# Mutating a nanobody against a bacterial HPt domain-containing protein

The target is a bacterial HPt domain-containing protein.

Target sequence: MTIRECYDAMGGNYADVEGRLRTEERIKKFVLRVLNDSSYELLCKSIEDRNMPEAFRAAHTIKGICQNLSLDRLYESSNNLAELLRNKEDYSADLEPVLEKVKEDYQVTIDCIKQLD

Starting nanobody, numbered sequentially along the chain: EVQLVESGGGLVQAGGSLRLFCAASGFTFDNYIMAWLRQAPGKRREWVADIIYDGDPAYADSVKDRFTISRDNAKNTVSLQMNSLKPEDTAIYFCARKFFLLGGGGIRVAKEYDYWGQGTQVTVSS

The predicted pose of the binder on its target:
Amino acid sequence: MTIRECYDAMGGNYADVEGRLRTEERIKKFVLRVLNDSSYELLCKSIEDRNMPEAFRAAHTIKGICQNLSLDRLYESSNNLAELLRNKEDYSADLEPVLEKVKEDYQVTIDCIKQLD
Amino acid sequence: EVQLVESGGGLVQAGGSLRLFCAASGFTFDNYIMAWLRQAPGKRREWVADIIYDGDPAYADSVKDRFTISRDNAKNTVSLQMNSLKPEDTAIYFCARKFFLLGGGGIRVAKEYDYWGQGTQVTVSS
């Protein structure tokens, strides 16, 4: 799978990230680093532990990564979750549908990145 | 205090060479994409080349194969070797930075340059 095909499958904006990073080689280098980022695991653990401030920080980090790499699909779901968690100290079951969308979008993203090369 | 100080500009004949230098201070150099931009009289500032933390360069089509960007992270310097200079390369050359982070602190690439120096004049005579 080429990096352009990967962006299409992930629902990303390749033209936007290419304007920011200039080359396919750089874009691939940065996108592969997503596989080593721990923010998704931290998000899931923090919600499990009801540590809502930490869950917000993790969701906000995922959002920032997606903004920087033009991963528009995961950006939208992680942004929705981050806004829901902003300034929250207590768990609410209202977060669960929003979290499920993040999990779905994250899995699509990771599966696509793993198919690069 | 952030500083980017360009040097190495001057007057050179067409076909000649110049090497520009940019000395950086006041920030964590490795966290920035470093770039050269130029502005010819009456024209908009245009991107020339940039370089990320590990030395991976990128070039505008108009300078590809003639210019070489490099960085020295130990000395906090960026250089631009300009060969086969043309009158069209006449401009003020600016060193600029754009925030960039890849690693344990996350992945961040700013959309815009947030600081650049006062520039150094390059004049290529025919």

Every structure and binding outcome described here is computed rather than measured.

## Design 1: D54P, I107T, R108F

In the starting nanobody, the first reference, D54 in CDR2 forms a salt bridge with target K29. In CDR3, I107 rests against target I65 and R108 has no steady partner. What do these mutations do together?

Result: Predicted binding is about unchanged, so the reference stays. The nanobody shifts: T107 meets target F30, T107 and F108 reach target N68, and K111 pairs with target D16. These gains may offset the lost salt bridge.

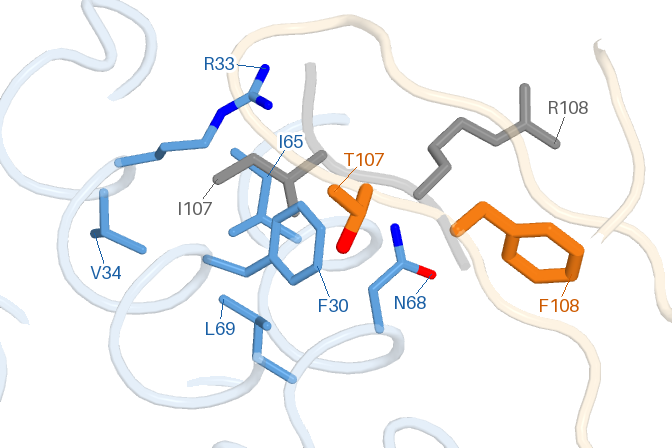
I107T and R108F near target F30, I65 and N68, with old side chains gray, new ones orange and target residues blue. Only one of the repeated predictions is pictured each time, with dashes for its possible hydrogen bonds; the text counts only contacts that most of the models share.

## Design 2: D56Y, K98E, F100Y

D56 in CDR2 engages target R26 and K29. In CDR3, K98 hydrogen-bonds to the backbone of target R20, and F100 lies against target F30. How does replacing all three turn out?

Result: Predicted binding is reduced, and the model cannot place the nanobody reliably. Losing the polar bonds of D56 or K98 is a plausible cause.

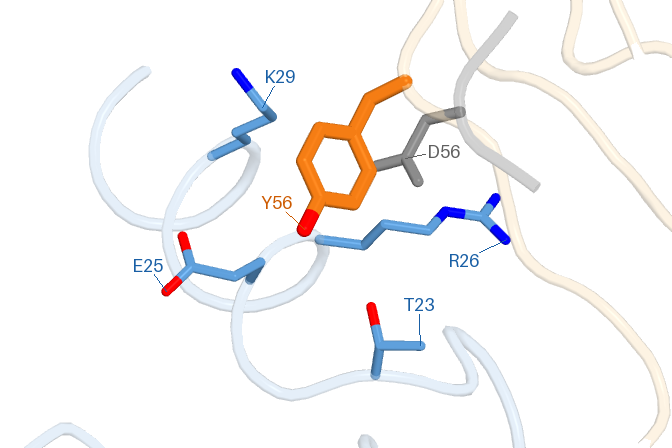
D56Y beside target R26 and K29.

## Design 3: F100Y, R108P

Binder F100 contacts target F30, while R108 lacks a lasting contact. What follows from a hydroxyl on the ring and a proline in the loop?

Result: The pair is predicted to be neutral and is not kept. Y100 retains target F30 and adds N68, while P108 meets target H60. This tolerance suggests that design 2 suffered from its other mutations.

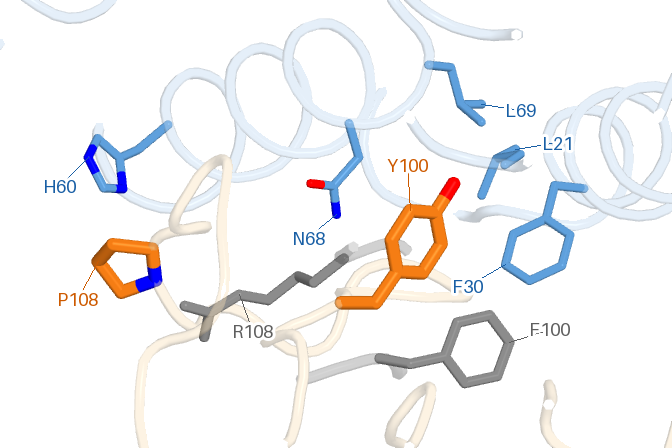
F100Y and R108P with target F30, H60 and N68.

## Design 4: I52L, K98V, L102F

I52 in CDR2 sits against target R26 and F30, L102 in CDR3 against target F30 and R33, and K98 bonds to target R20. How do these hydrophobic replacements fare?

Result: The design is less likely to bind, by the model, and its placement is uncertain. Valine cannot make lysine's side-chain hydrogen bond, which may contribute.

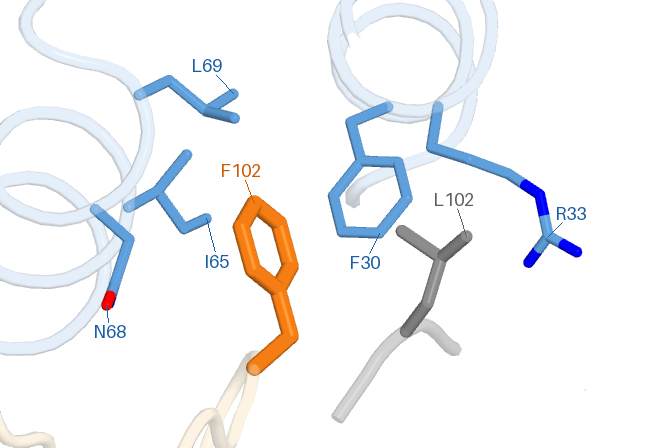
L102F laid onto the reference pose, near target F30, R33 and I65.

## Design 5: Y53F, A58P, K111R

In CDR2, Y53 hydrogen-bonds to target R33 and A58 touches target R22. K111 in CDR3 has no stable partner. What is the combined effect?

Result: The mutations are predicted to be deleterious, and no dependable complex emerges. The missing hydroxyl or proline's backbone constraint could be responsible, but neither is tested alone.

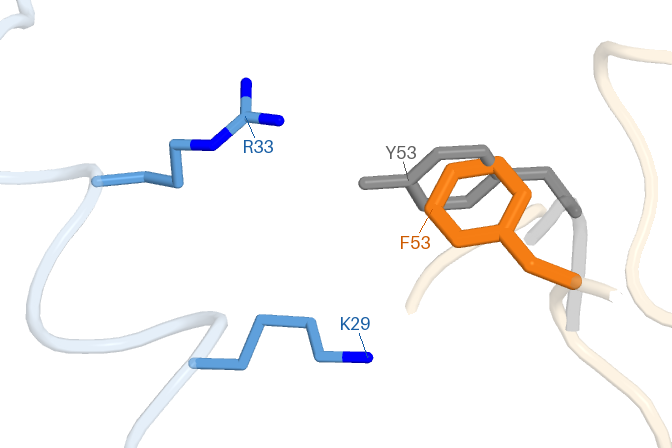
Y53F laid onto the reference pose, beside target K29 and R33.

## Design 6: R108N

Binder R108 makes no consistent contact with the target. Does removing its charge matter?

Result: Predicted binding is essentially unchanged, and the reference stays. N108 finds no partner either, suggesting that this side chain contributes little.

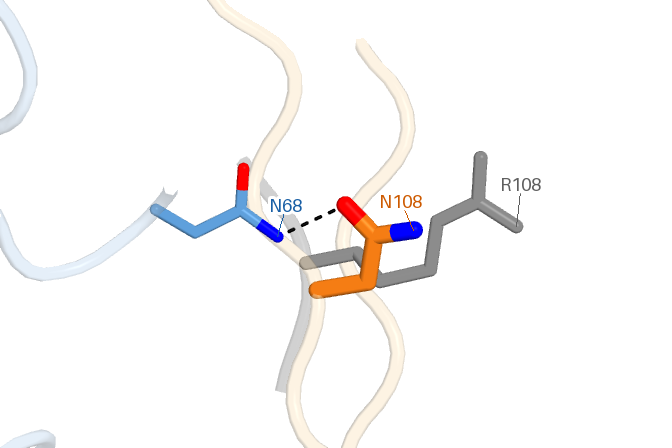
R108N near target N68.

## Design 7: Y53E

Binder Y53 forms a hydrogen bond with target R33. What happens when an acid takes its place?

Result: Predicted binding is improved, and this design becomes the reference. E53 forms a salt bridge with target R33, so charge pairing probably explains the gain.

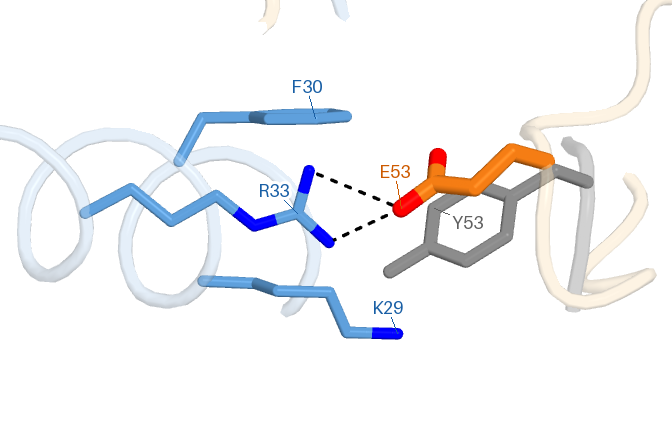
Y53E with target K29, F30 and R33.

## Design 8: Y113I

Y113 in CDR3 only grazes target R22. How does isoleucine compare?

Result: The mutation is predicted to be deleterious. I113 holds no steady contact, so tyrosine's reach or hydroxyl may matter more than its light touch suggests.

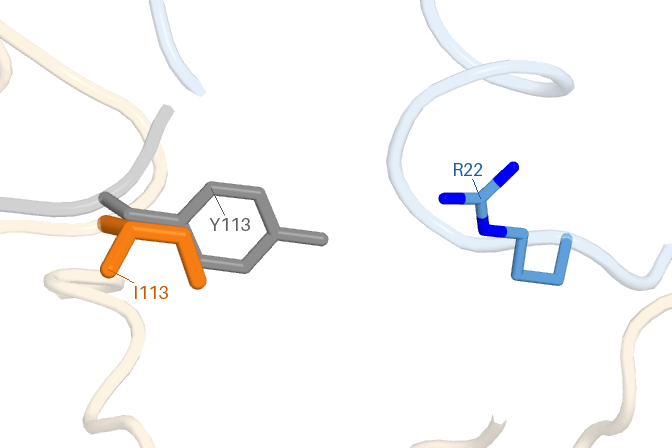
Y113I beside target R22.

## Design 9: D50N, L101Q, R108S

D50 in CDR2 forms salt bridges with target R22 and R26. In CDR3, L101 leans on target I65 and R108 remains unpartnered. What do three uncharged polar residues do here?

Result: Predicted binding is greatly reduced, with no trustworthy pose. Neutralizing D50 is a likely cause, although making position 101 polar may also cost packing.

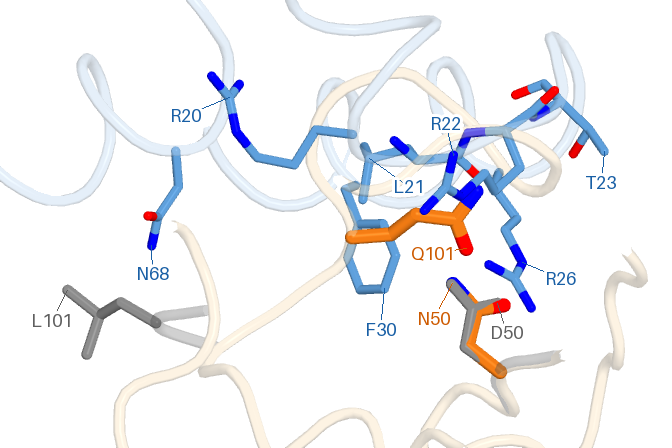
D50N and L101Q laid onto the reference pose, near target R22, R26 and F30.

## Design 10: F99Y, I107L

In the reference's CDR3, F99 has no stable target contact and I107 just brushes target H60. What comes of two conservative mutations?

Result: By the model, this design is less likely to bind. L107 settles against target H60, and Y99 gains no partner. The contacts do not explain the decline.

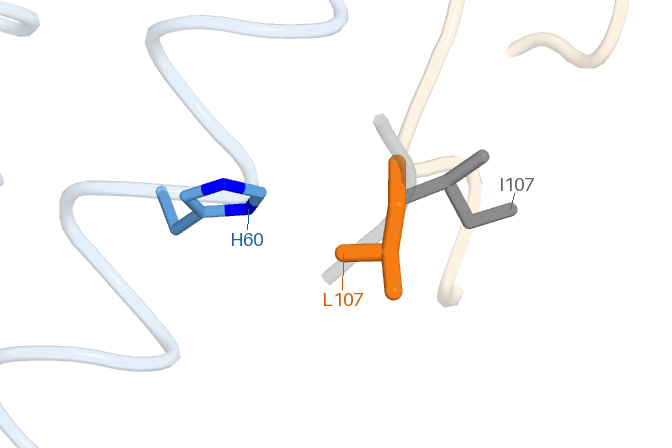
I107L beside target H60.

## Design 11: D50P, E53G, G105R

Binder D50 pairs with target R22 and R26, and E53 with target R33. G105 in CDR3 has no regular contact. How does the nanobody respond to these mutations?

Result: They are predicted to be strongly deleterious, leaving the pose unresolved. Removing two acids and adding an arginine probably suits this positively charged surface poorly, and proline may distort the backbone.

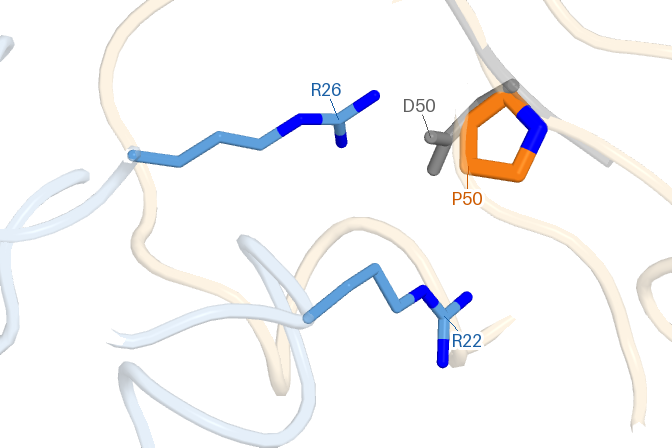
D50P laid onto the reference pose, with target R22 and R26.

## Design 12: V109L

V109 in CDR3 nestles against target G64, Q67 and N68. What does one more carbon do?

Result: Predicted binding is reduced. L109 maintains none of those contacts, suggesting that valine's compact shape fits better.

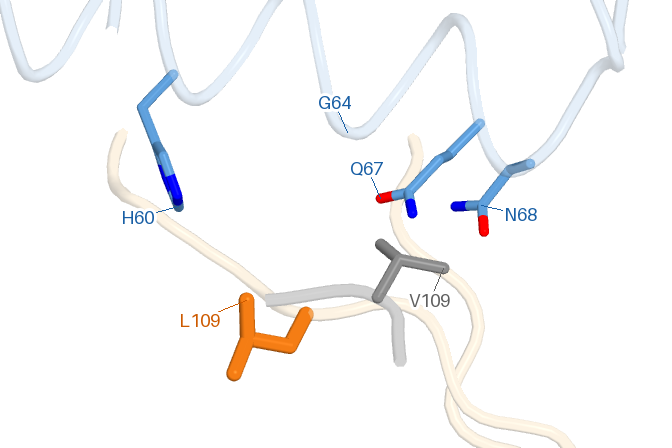
V109L near target G64, Q67 and N68.

## Design 13: G104S, A110S

In CDR3, G104 lightly touches target D37 and A110 has no steady partner. What happens with serine at both positions?

Result: The pair is predicted to be beneficial and joins Y53E in the new reference. S104 and G103 make backbone hydrogen bonds to target R33, S110 grazes target R20, and I107 now lies against target L21 and F30, while A58 leaves target R22. A reseated CDR3 may explain the gain, but neither serine can be credited alone.

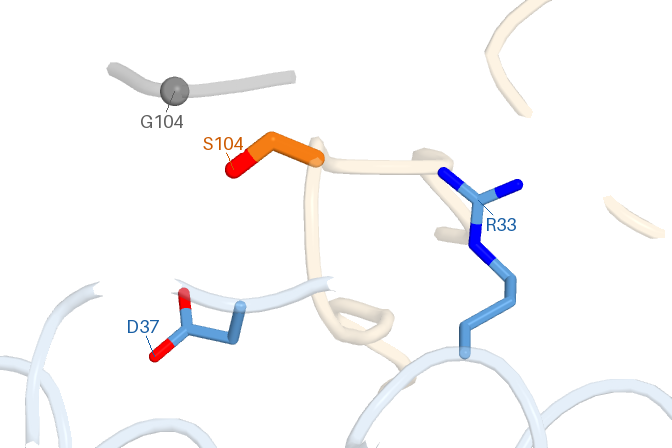
G104S near target R33 and D37, with the earlier binder laid onto this design's pose.

## Design 14: K98G, I107L, S110A

Binder K98 bonds to the backbone of target R20, though it sits near the like-charged target R22. I107 contacts target L21, F30 and L69, and S110 skims target R20. What does changing all three bring?

Result: The design is far less likely to bind, by the model. The nanobody shifts, G98 and A110 lack stable contacts, and L107 only brushes target G64 and N68. L102 loses target F30 and V109 loses target R20. E53 regains its salt bridge to target R33, absent in the reference, but the lost anchoring and packing apparently outweigh it.

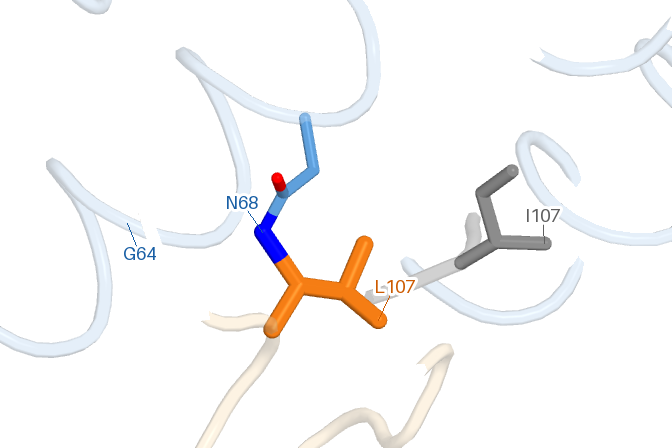
I107L near target G64 and N68, with the earlier binder laid onto this design's pose.

## Design 15: I52L, E53Y, P57A

In CDR2, I52 rests on target R26 and F30, E53 currently has no steady contact, and P57 grazes target R26. What follows when tyrosine returns alongside two nearby mutations?

Result: Predicted binding is improved, making this the reference. L52 and A57 keep their predecessors' partners, Y53 has none, and G103 loses its bond to target R33. These contacts do not account for the gain, though I52L now seems a less likely culprit in design 4.

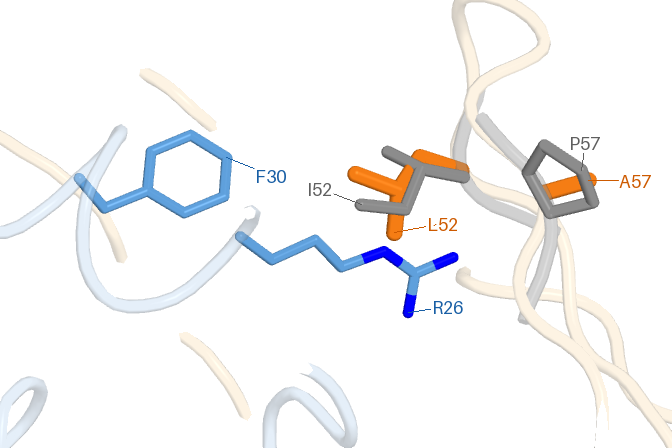
I52L and P57A with target R26 and F30.

## Design 16: L102V

Binder L102 lies against target F30 and R33. Does a shorter side chain make a difference?

Result: The mutation is predicted to be neutral and is not kept. V102 retains both partners. G103 and S104 gain backbone hydrogen bonds to target R33 while I107 loses one to target N68, perhaps an even trade.

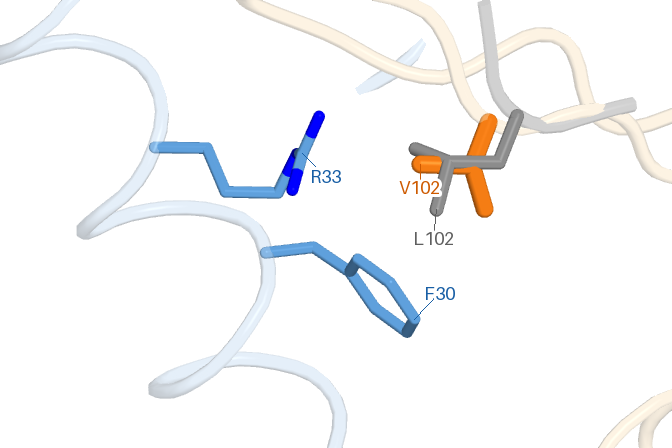
L102V beside target F30 and R33.

## The final design

Design 15 is the best overall, with predicted binding greatly improved over the start. It carries I52L, P57A, G104S and A110S, and position 53 is tyrosine again.

Final sequence: EVQLVESGGGLVQAGGSLRLFCAASGFTFDNYIMAWLRQAPGKRREWVADILYDGDAAYADSVKDRFTISRDNAKNTVSLQMNSLKPEDTAIYFCARKFFLLGSGGIRVSKEYDYWGQGTQVTVSS

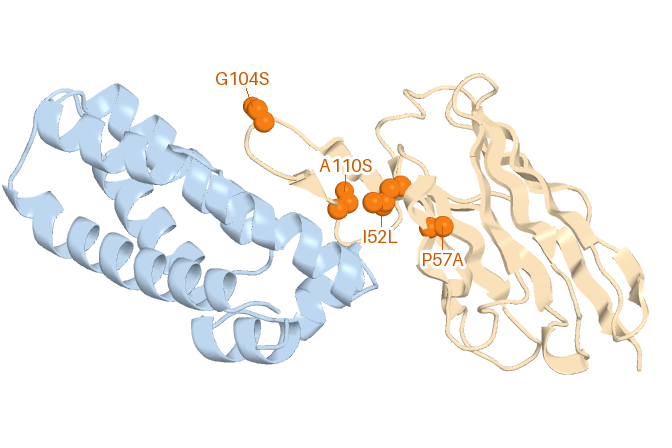
The final complex, with the target pale blue, the binder pale orange and side chains that differ from the start as orange spheres.

## What this target wants from a binder

The predictions favor CDR2 acids facing the target's basic residues: D50 pairs with target R26, and D56 with target R26 and K29. An acid at binder position 53 helps in one setting but is dispensable in the final design.

They also favor hydrophobic side chains around target F30, supplied by binder L52, F100, L102 and I107, with I107 also reaching target L21 and L69. Tyrosine at 100 and valine at 102 appear tolerated, as do several residues at 108.

Elsewhere, the preferred model has K98 bonding to the backbone of target R20, K111 pairing with target D16, and a compact V109 against target R20 and N68. The binder's aromatic Y113 and framework W47 meet target R22, and its serines at 104 and 110 are favored as a pair.

The predictions argue against Y113I and V109L, each deleterious alone. They also discourage replacing binder D50, D56 or K98, or introducing I107L, although that evidence comes only from combined mutations.